Side-chain swaps in a minibinder for a bacterial HTH cro/C1-type domain-containing protein

Target sequence: MTDAVSPRDLVASALRRERGRLGLSISEIARRAGIAKSTLSQLEAGEGNPSLETLWALGGALGVPFSHLVEPPRRSVQLIRAGEGPRIASATADYAATLLSVCPPGARRDVYRLTAEPGAARNSEPHARGTVEHLILSTGRALAGPADAPVELAPGDCLSYPGDEPHVFDALEPGTSAVLVSEQV

Starting binder sequence: SSDEEDALMLLQQAAIFLRYRIERGDGDEEANKEKEKAIYRALLTFMNGNTEEALRMLKKFHEENII

This is the structural model for those sequences.
């Protein structure tokens, strides 16, 4: 990661961008959102402490989904070192997913590193309809895929299966890891 | 990466998840509005400098909705 994160600056930049795209003044957007002109002006300067209602009203006034306010840069170089990144651990298995790459707007995939240890299998309920998971085993050994027909994987194997049906990940060796690409159609 | 960077990544993922869900017509309108409010609350928490709390909120959102 190259720069310190400032969520206020991120929102400010997004508000200026989206208002500029519409070709509308601060006064007009503030009027549409039902907020004071000074409130919007402060937010566009990276200042202020808006209410939930204010941000909600601004999204409506700009005619954009929330994702436009926090959108990642499209052509950036991003690096996540091994062991870094936001880690989501299972409550029922020794299994974690670390988010490595967020899908930008207009694309439909996320990239994770999975790590797991032998013991209780990770049993996953169906994800959103149309989800396909592509699993590439990196180290160790695992039994994975559709819950009713799992497949044993060795390092380098790639398994693709419907993620919108019950599926499993069961590490068979210590230090098992994989890359998961979660694709949605 | 810092907690700020992690929170930003999860926030962006949550926002894009919801956008895609809405574009596909998944879920009902009221349920999707509640998810959108949850994401806005996490953003506000993050903007107020409460990064650790925002991260906890976003991990919970991910567990309940995505993974």
């Amino acid at each position: 990661m190259t720069d310190a994160v400032s969520p206020r600056d991120l929102v400010a930049s997004a508000l200026r961008r989206e208002r500029g795209r519409l070709g509308l003044s601060i006064s007009e957007i503030a009027r549409r959102a039902g907020i004071a002109k000074s409130t919007l002006s402060q937010l566009e300067a990276g200042e202020g402490n808006p209410s939930l209602e204010t941000l909600w009203a601004l999204g409506g006034a700009l005619g954009v989904p929330f994702s436009h306010l926090v959108e990642p840069p499209r052509r950036s170089v991003q690096l996540i070192r091994a062991g870094e990144g936001p880690r989501i651990a299972s409550a029922t298995a020794d299994y974690a997913a670390t988010l490595l790459s967020v899908c930008p707007p207009g694309a439909r995939r996320d990239v994770y590193r999975l790590t797991a240890e032998p013991g209780a299998a990770r049993n996953s309920e169906p994800h959103a309809r149309g989800t396909v998971e592509h699993l590439i085993l990196s180290t160790g050994r695992a039994l994975a895929g559709p819950a009713d027909a799992p497949v044993e994987l060795a390092p380098g194997d790639c398994l693709s299966y419907p993620g919108d049906e019950p599926h499993v990940f069961d590490a068979l060796e210590p230090g098992t890891s994989a890359v998961l690409v979660s694709e949605q159609v | 990466s810092s907690d700020e960077e992690d929170a930003l990544m999860l926030l962006q993922q949550a926002a894009i998840f919801l956008r895609y869900r809405i574009e596909r017509g998944d879920g009902d309108e009221e349920a999707n509005k509640e998810k959108e409010k949850a994401i806005y609350r996490a953003l506000l928490t993050f903007m107020n400098g409460n990064t650790e709390e925002a991260l906890r909120m976003l991990k919970k959102f991910h567990e309940e909705n995505i993974i």

The target, an HTH cro/C1-type domain-containing protein, offers this 67-residue binder a two-part site. Binder helix 2 lies against a largely helical patch around target L52, W56 and F66, helix 3 meets the target strands bearing I88 and Y112, and helix 1 spans both. All structures and outcomes here come from computation, not measurement. Each candidate is compared with the working design, the best so far.

1. What does Q13→H/I67→V do, changing helix 1 and the binder's last residue? The candidate ranks about the same and is set aside. Histidine keeps glutamine's hydrogen bonds to target D110 and Y112, while position 67 bonds to target R122 through its backbone, which valine also supplies.

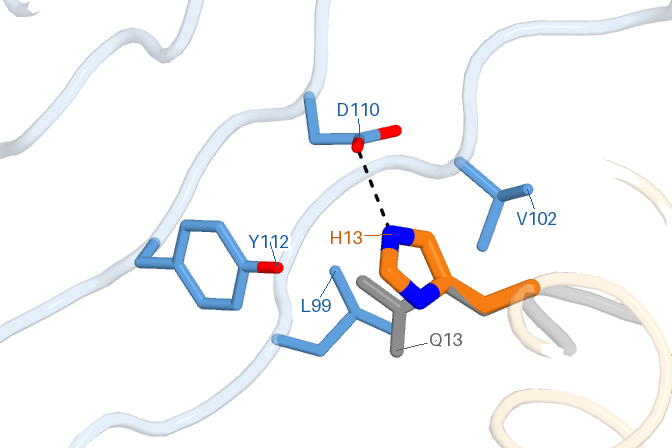
Q13→H beside target L99, V102, D110 and Y112, with the old side chain gray, the new one orange and target residues blue. In every panel, a dashed line is a polar contact in that particular model; some don't hold up in repeat predictions, and the text doesn't count them.

2. How about L10→R/L44→V, in helices 1 and 2? Predicted binding hardly changes, so the starting design stays. Arginine gives up leucine's packing against target P86 and I88, and the shorter valine keeps target L52 but loses P50, S51 and L55. The binder shifts, bringing its F17 and Y20 onto target I88, which may compensate.

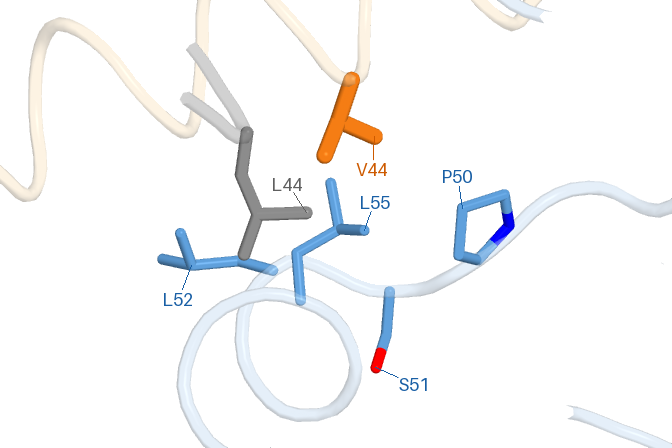
L44→V with target P50, S51, L52 and L55.

3. Does H62→F in helix 3 make a difference? By the score it is about level, and it is not kept. Histidine touches target I88 and hydrogen-bonds to target Y112. Phenylalanine cannot form that bond and rests against target P86 instead, apparently an even trade.

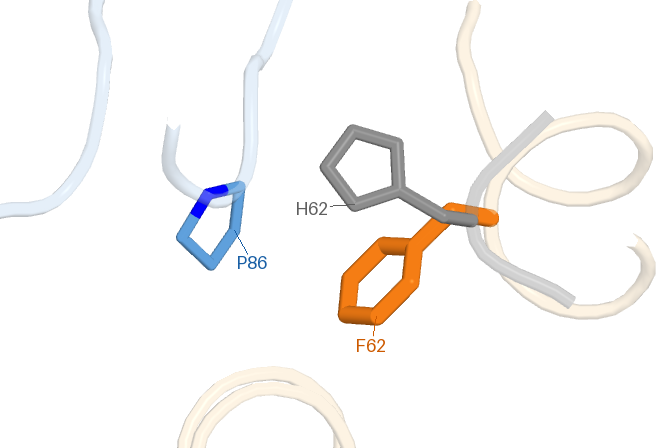
H62→F near target P86, with the old binder laid onto the new pose.

4. What follows from Y20→R/K37→A, in helices 1 and 2? This candidate is expected to be a stronger binder and becomes the working design. Tyrosine's hydrogen bond to the backbone of target V185 gives way to arginine's bonds with target Q184 and the A107 backbone, despite the like charge of target R108 nearby. Alanine drops lysine's contact with target W56. The new bonds plausibly help, but neither swap is tested alone.

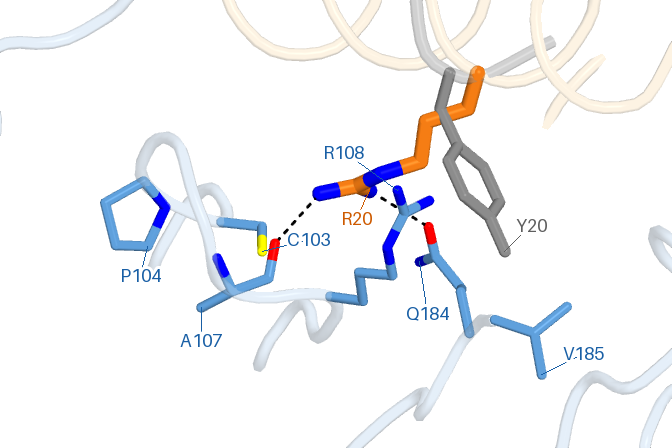
Y20→R among target C103, A107, R108, Q184 and V185.

5. Where does I39→V in helix 2 land? It roughly ties with the working design, which stands. Both side chains reach target F66, so isoleucine's extra carbon seems dispensable.

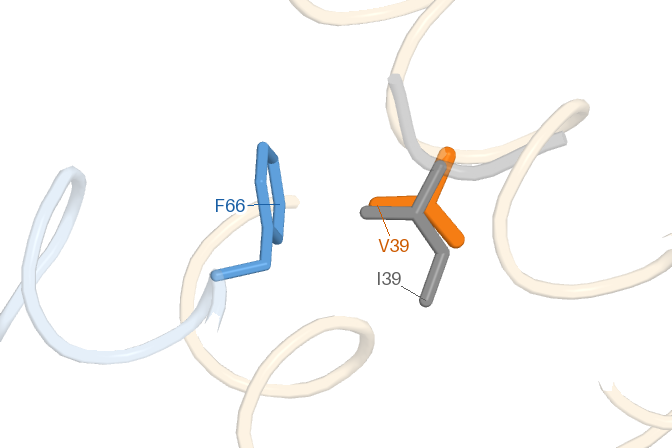
I39→V beside target F66.

6. And Y40→I, one position along? It ranks higher and is carried forward. Isoleucine meets the same target residues as tyrosine: L52, L55, W56 and F66. A compact aliphatic group may fit this hydrophobic patch more comfortably. Elsewhere, binder R20 gains a salt bridge to target D110, and binder E36 a hydrogen bond to target W56.

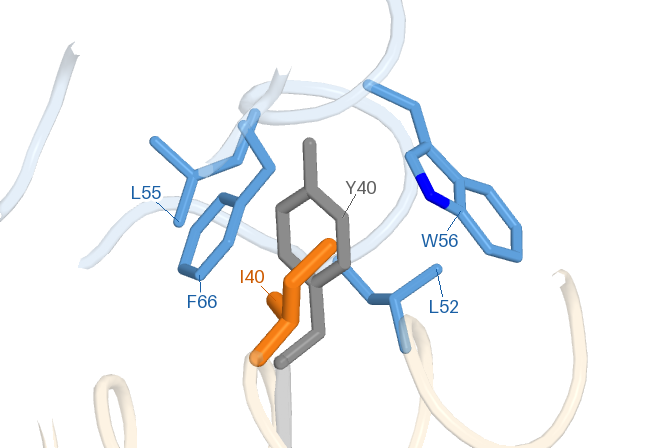
Y40→I against target L52, L55, W56 and F66.

7. What happens with L10→S in helix 1? The candidate ranks far lower and is dropped. Leucine lies against target P86, whereas the serine variant cannot be placed reliably on the target. Since arginine is tolerated here in candidate 2, alongside another swap, the problem may be lost bulk or helix stability more than polarity.

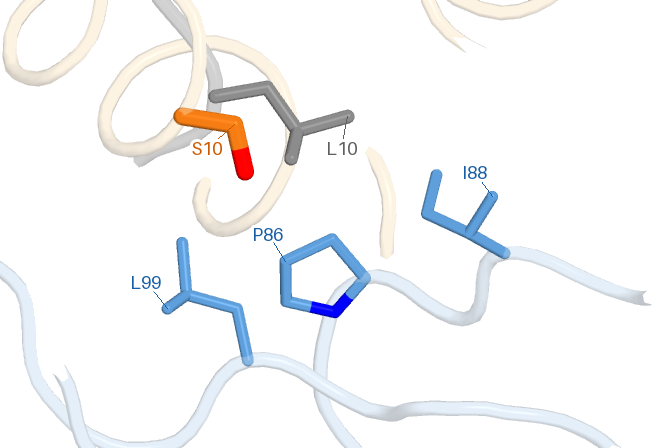
L10→S laid onto the earlier design's pose, near target P86, I88 and L99.

8. How does R20→E/L44→I, in helices 1 and 2, compare? It is predicted to bind more weakly, so neither swap stays. Glutamate pairs with target R108 but forfeits arginine's salt bridge to target D110 and hydrogen bond to target Q184. Position 44 trades target P50 for S51. The charge reversal is a plausible cause, though either swap could be responsible.

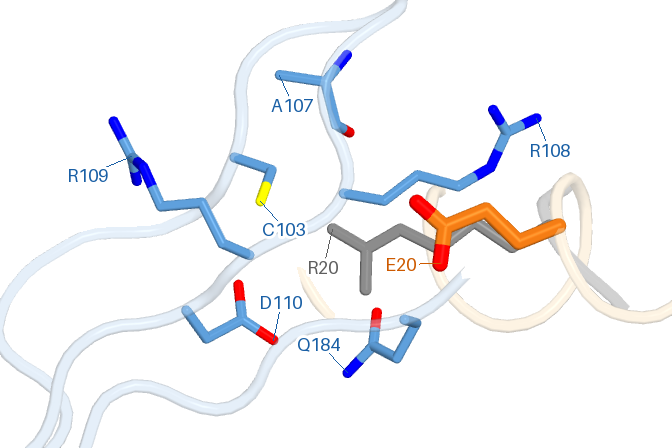
R20→E with target C103, R108, D110 and Q184.

9. What would you expect of Q12→Y in helix 1? It is far inferior by the score, and glutamine remains. Glutamine hydrogen-bonds to the backbone of target V70 and touches target P72. With tyrosine no dependable complex emerges, perhaps because a rigid ring cannot stand in for the slender amide.

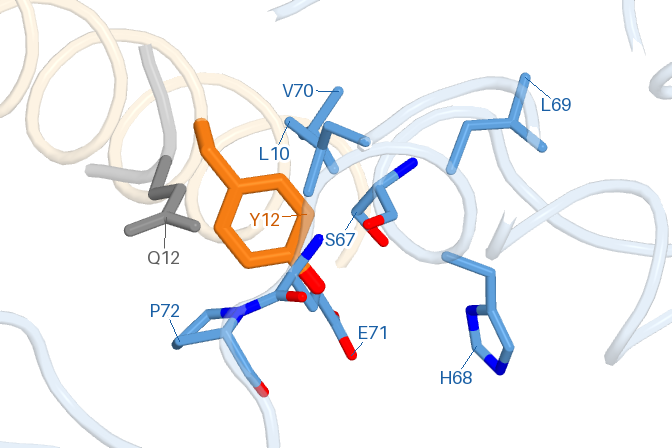
Q12→Y overlaid on the earlier design's pose, by target V70, E71 and P72.

10. Suppose helix 2 takes M47→E: what then? Predicted binding is much weaker, and the swap is discarded. Methionine nestles among target P7, R8, V11 and P50, while the glutamate variant has no well-defined placement. Putting a charge in this mostly nonpolar spot probably costs more than pairing with target R8 could repay.

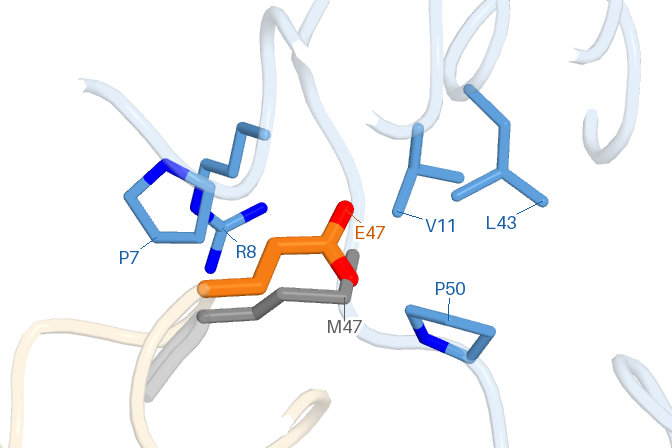
M47→E on the earlier design's pose, among target P7, R8, V11 and P50.

11. How does L8→F fare, early in helix 1? It ranks lower, leaving the working design unchanged. Phenylalanine keeps leucine's contact with target V5 and adds target L10, so the contacts do not explain the decline.

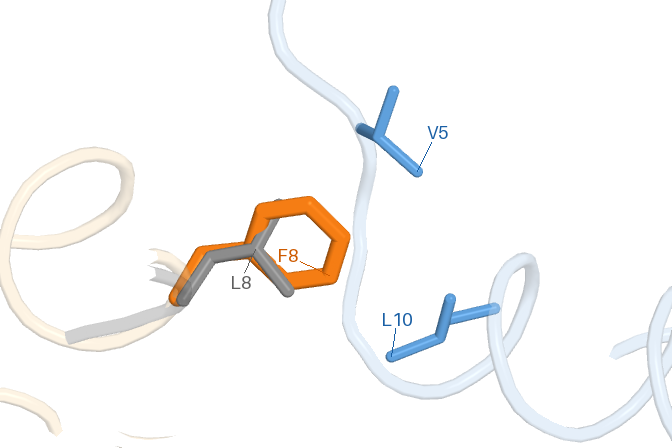
L8→F beside target V5 and L10.

12. What about L8→I at the same position? This candidate is expected to be a much weaker binder and is also dropped. Leucine touches target V5, but with its isomer the binder's position becomes uncertain. Isoleucine branches next to the backbone, which helices tolerate less well. Together with the phenylalanine result, this suggests that leucine's particular shape matters.

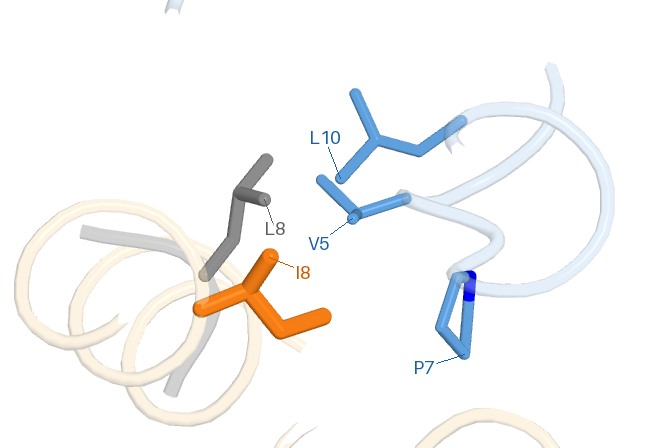
L8→I laid onto the earlier design's pose, near target V5, P7 and L10.

13. Which way does I40→Y/N48→F, both in helix 2, move things? The pair is inferior by the score and is not kept. Tyrosine covers the same target residues as isoleucine, and phenylalanine leans on target N49, which asparagine only grazes. Binder R20 loses its bonds to target D110 and Q184. This agrees with candidate 6, although N48→F may contribute.

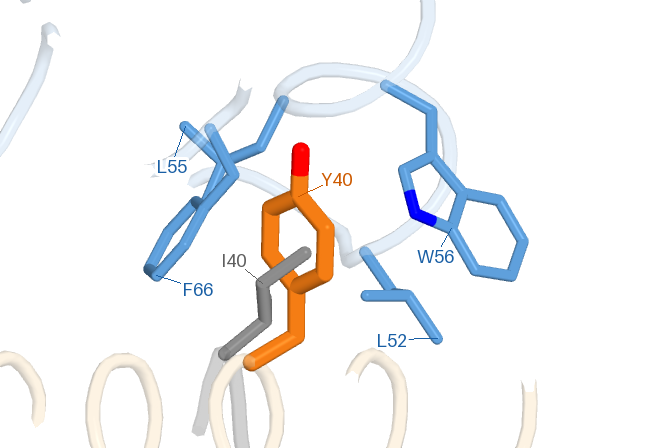
I40→Y against target L52, L55, W56 and F66.

14. What does H62→F do in helix 3 of the present working design? It ranks far higher and is adopted. Phenylalanine gives up histidine's hydrogen bond to target Y112 but this time stays on target I88, a natural partner for a nonpolar ring. Binder Q13 gains a hydrogen bond to the backbone of target C103, and binder L10 reaches target L99. The same swap is neutral in candidate 3, so its value appears to depend on the swaps adopted since.

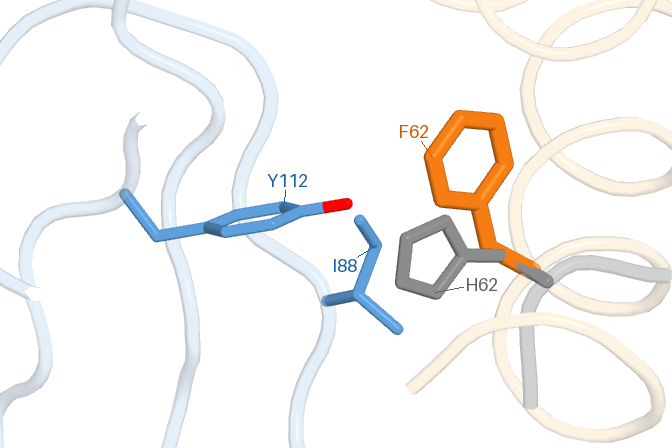
H62→F with target I88 and Y112.

15. Does I67→W at the binder's tail change the picture? Predicted binding is about the same, and isoleucine stays. Tryptophan spreads over target Y95, A97, Y112, L114 and L180, where isoleucine touches Y112. However, the backbone hydrogen bond to target R122 disappears, possibly cancelling the gain.

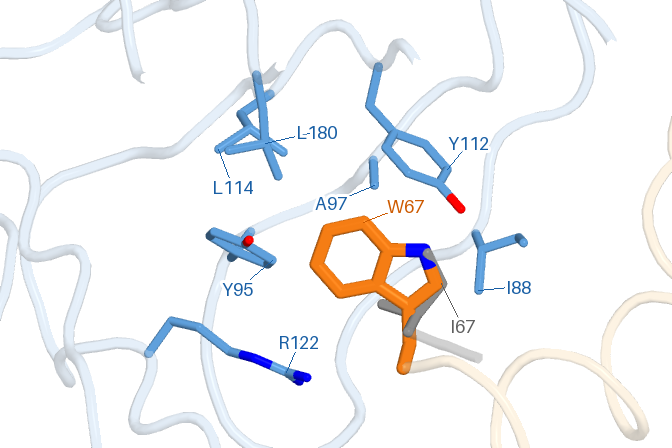
I67→W among target Y95, A97, Y112, L114, R122 and L180.

16. What comes of Q13→K in helix 1? The candidate is predicted to bind far more weakly and is set aside. Lysine forms a salt bridge with target D110, but glutamine hydrogen-bonds to both that residue and the backbone of target C103. A neutral amide, able to donate and accept, may suit the space beside target L99 and V102 better than a charge.

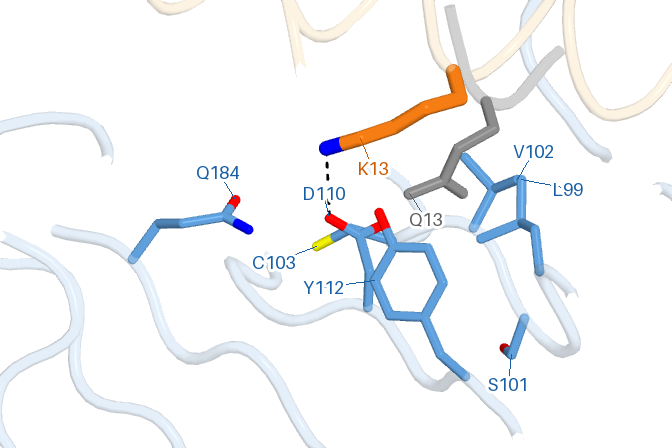
Q13→K with target L99, V102, C103 and D110.

17. And how does Q13→R/I40→A, in helices 1 and 2, turn out? It ranks far lower, so the working design holds. Arginine, like lysine, pairs with target D110 and loses the bond to target C103. Alanine keeps target F66 but no longer reaches L52 or L55. Either loss could matter, and their shares cannot be separated.

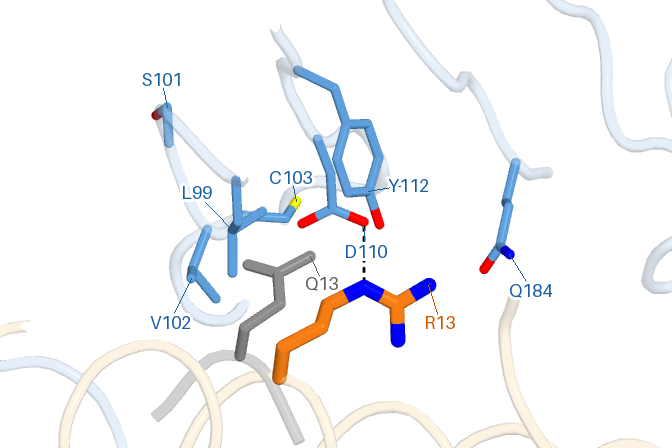
Q13→R with target L99, V102, C103 and D110.

The best design overall is candidate 14, which carries Y20→R/K37→A/Y40→I/H62→F and is predicted to bind far more tightly than the start.

Final sequence: SSDEEDALMLLQQAAIFLRRRIERGDGDEEANKEKEAAIIRALLTFMNGNTEEALRMLKKFFEENII

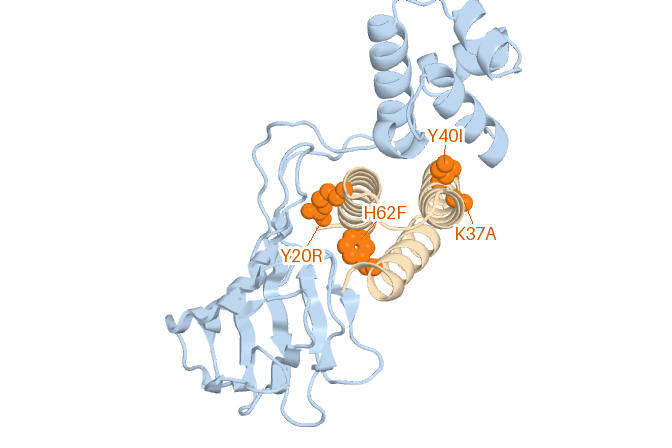
The final complex, with the target pale blue, the binder pale orange and side chains that differ from the start as orange spheres.

What, then, does this target want? The predictions favor nonpolar binder side chains on both parts of the site: isoleucine at 40 against target L52, L55 and F66, methionine at 47 by target P7 and V11, and, given the other adopted swaps, phenylalanine at 62 on target I88. In helix 1 they favor leucine at 8, a sizeable residue such as leucine at 10, and glutamines at 12 and 13 that bond to the target backbone. Arginine at 20, near target D110, also looks favorable, though it is only swapped in pairs. Binder positions 39 and 67 tolerate the changes tried.

The predictions disfavor a positive charge at binder position 13, a negative one at 47, tyrosine at 12, serine at 10, and isoleucine or phenylalanine at 8. An added contact or salt bridge does not by itself bring tighter predicted binding.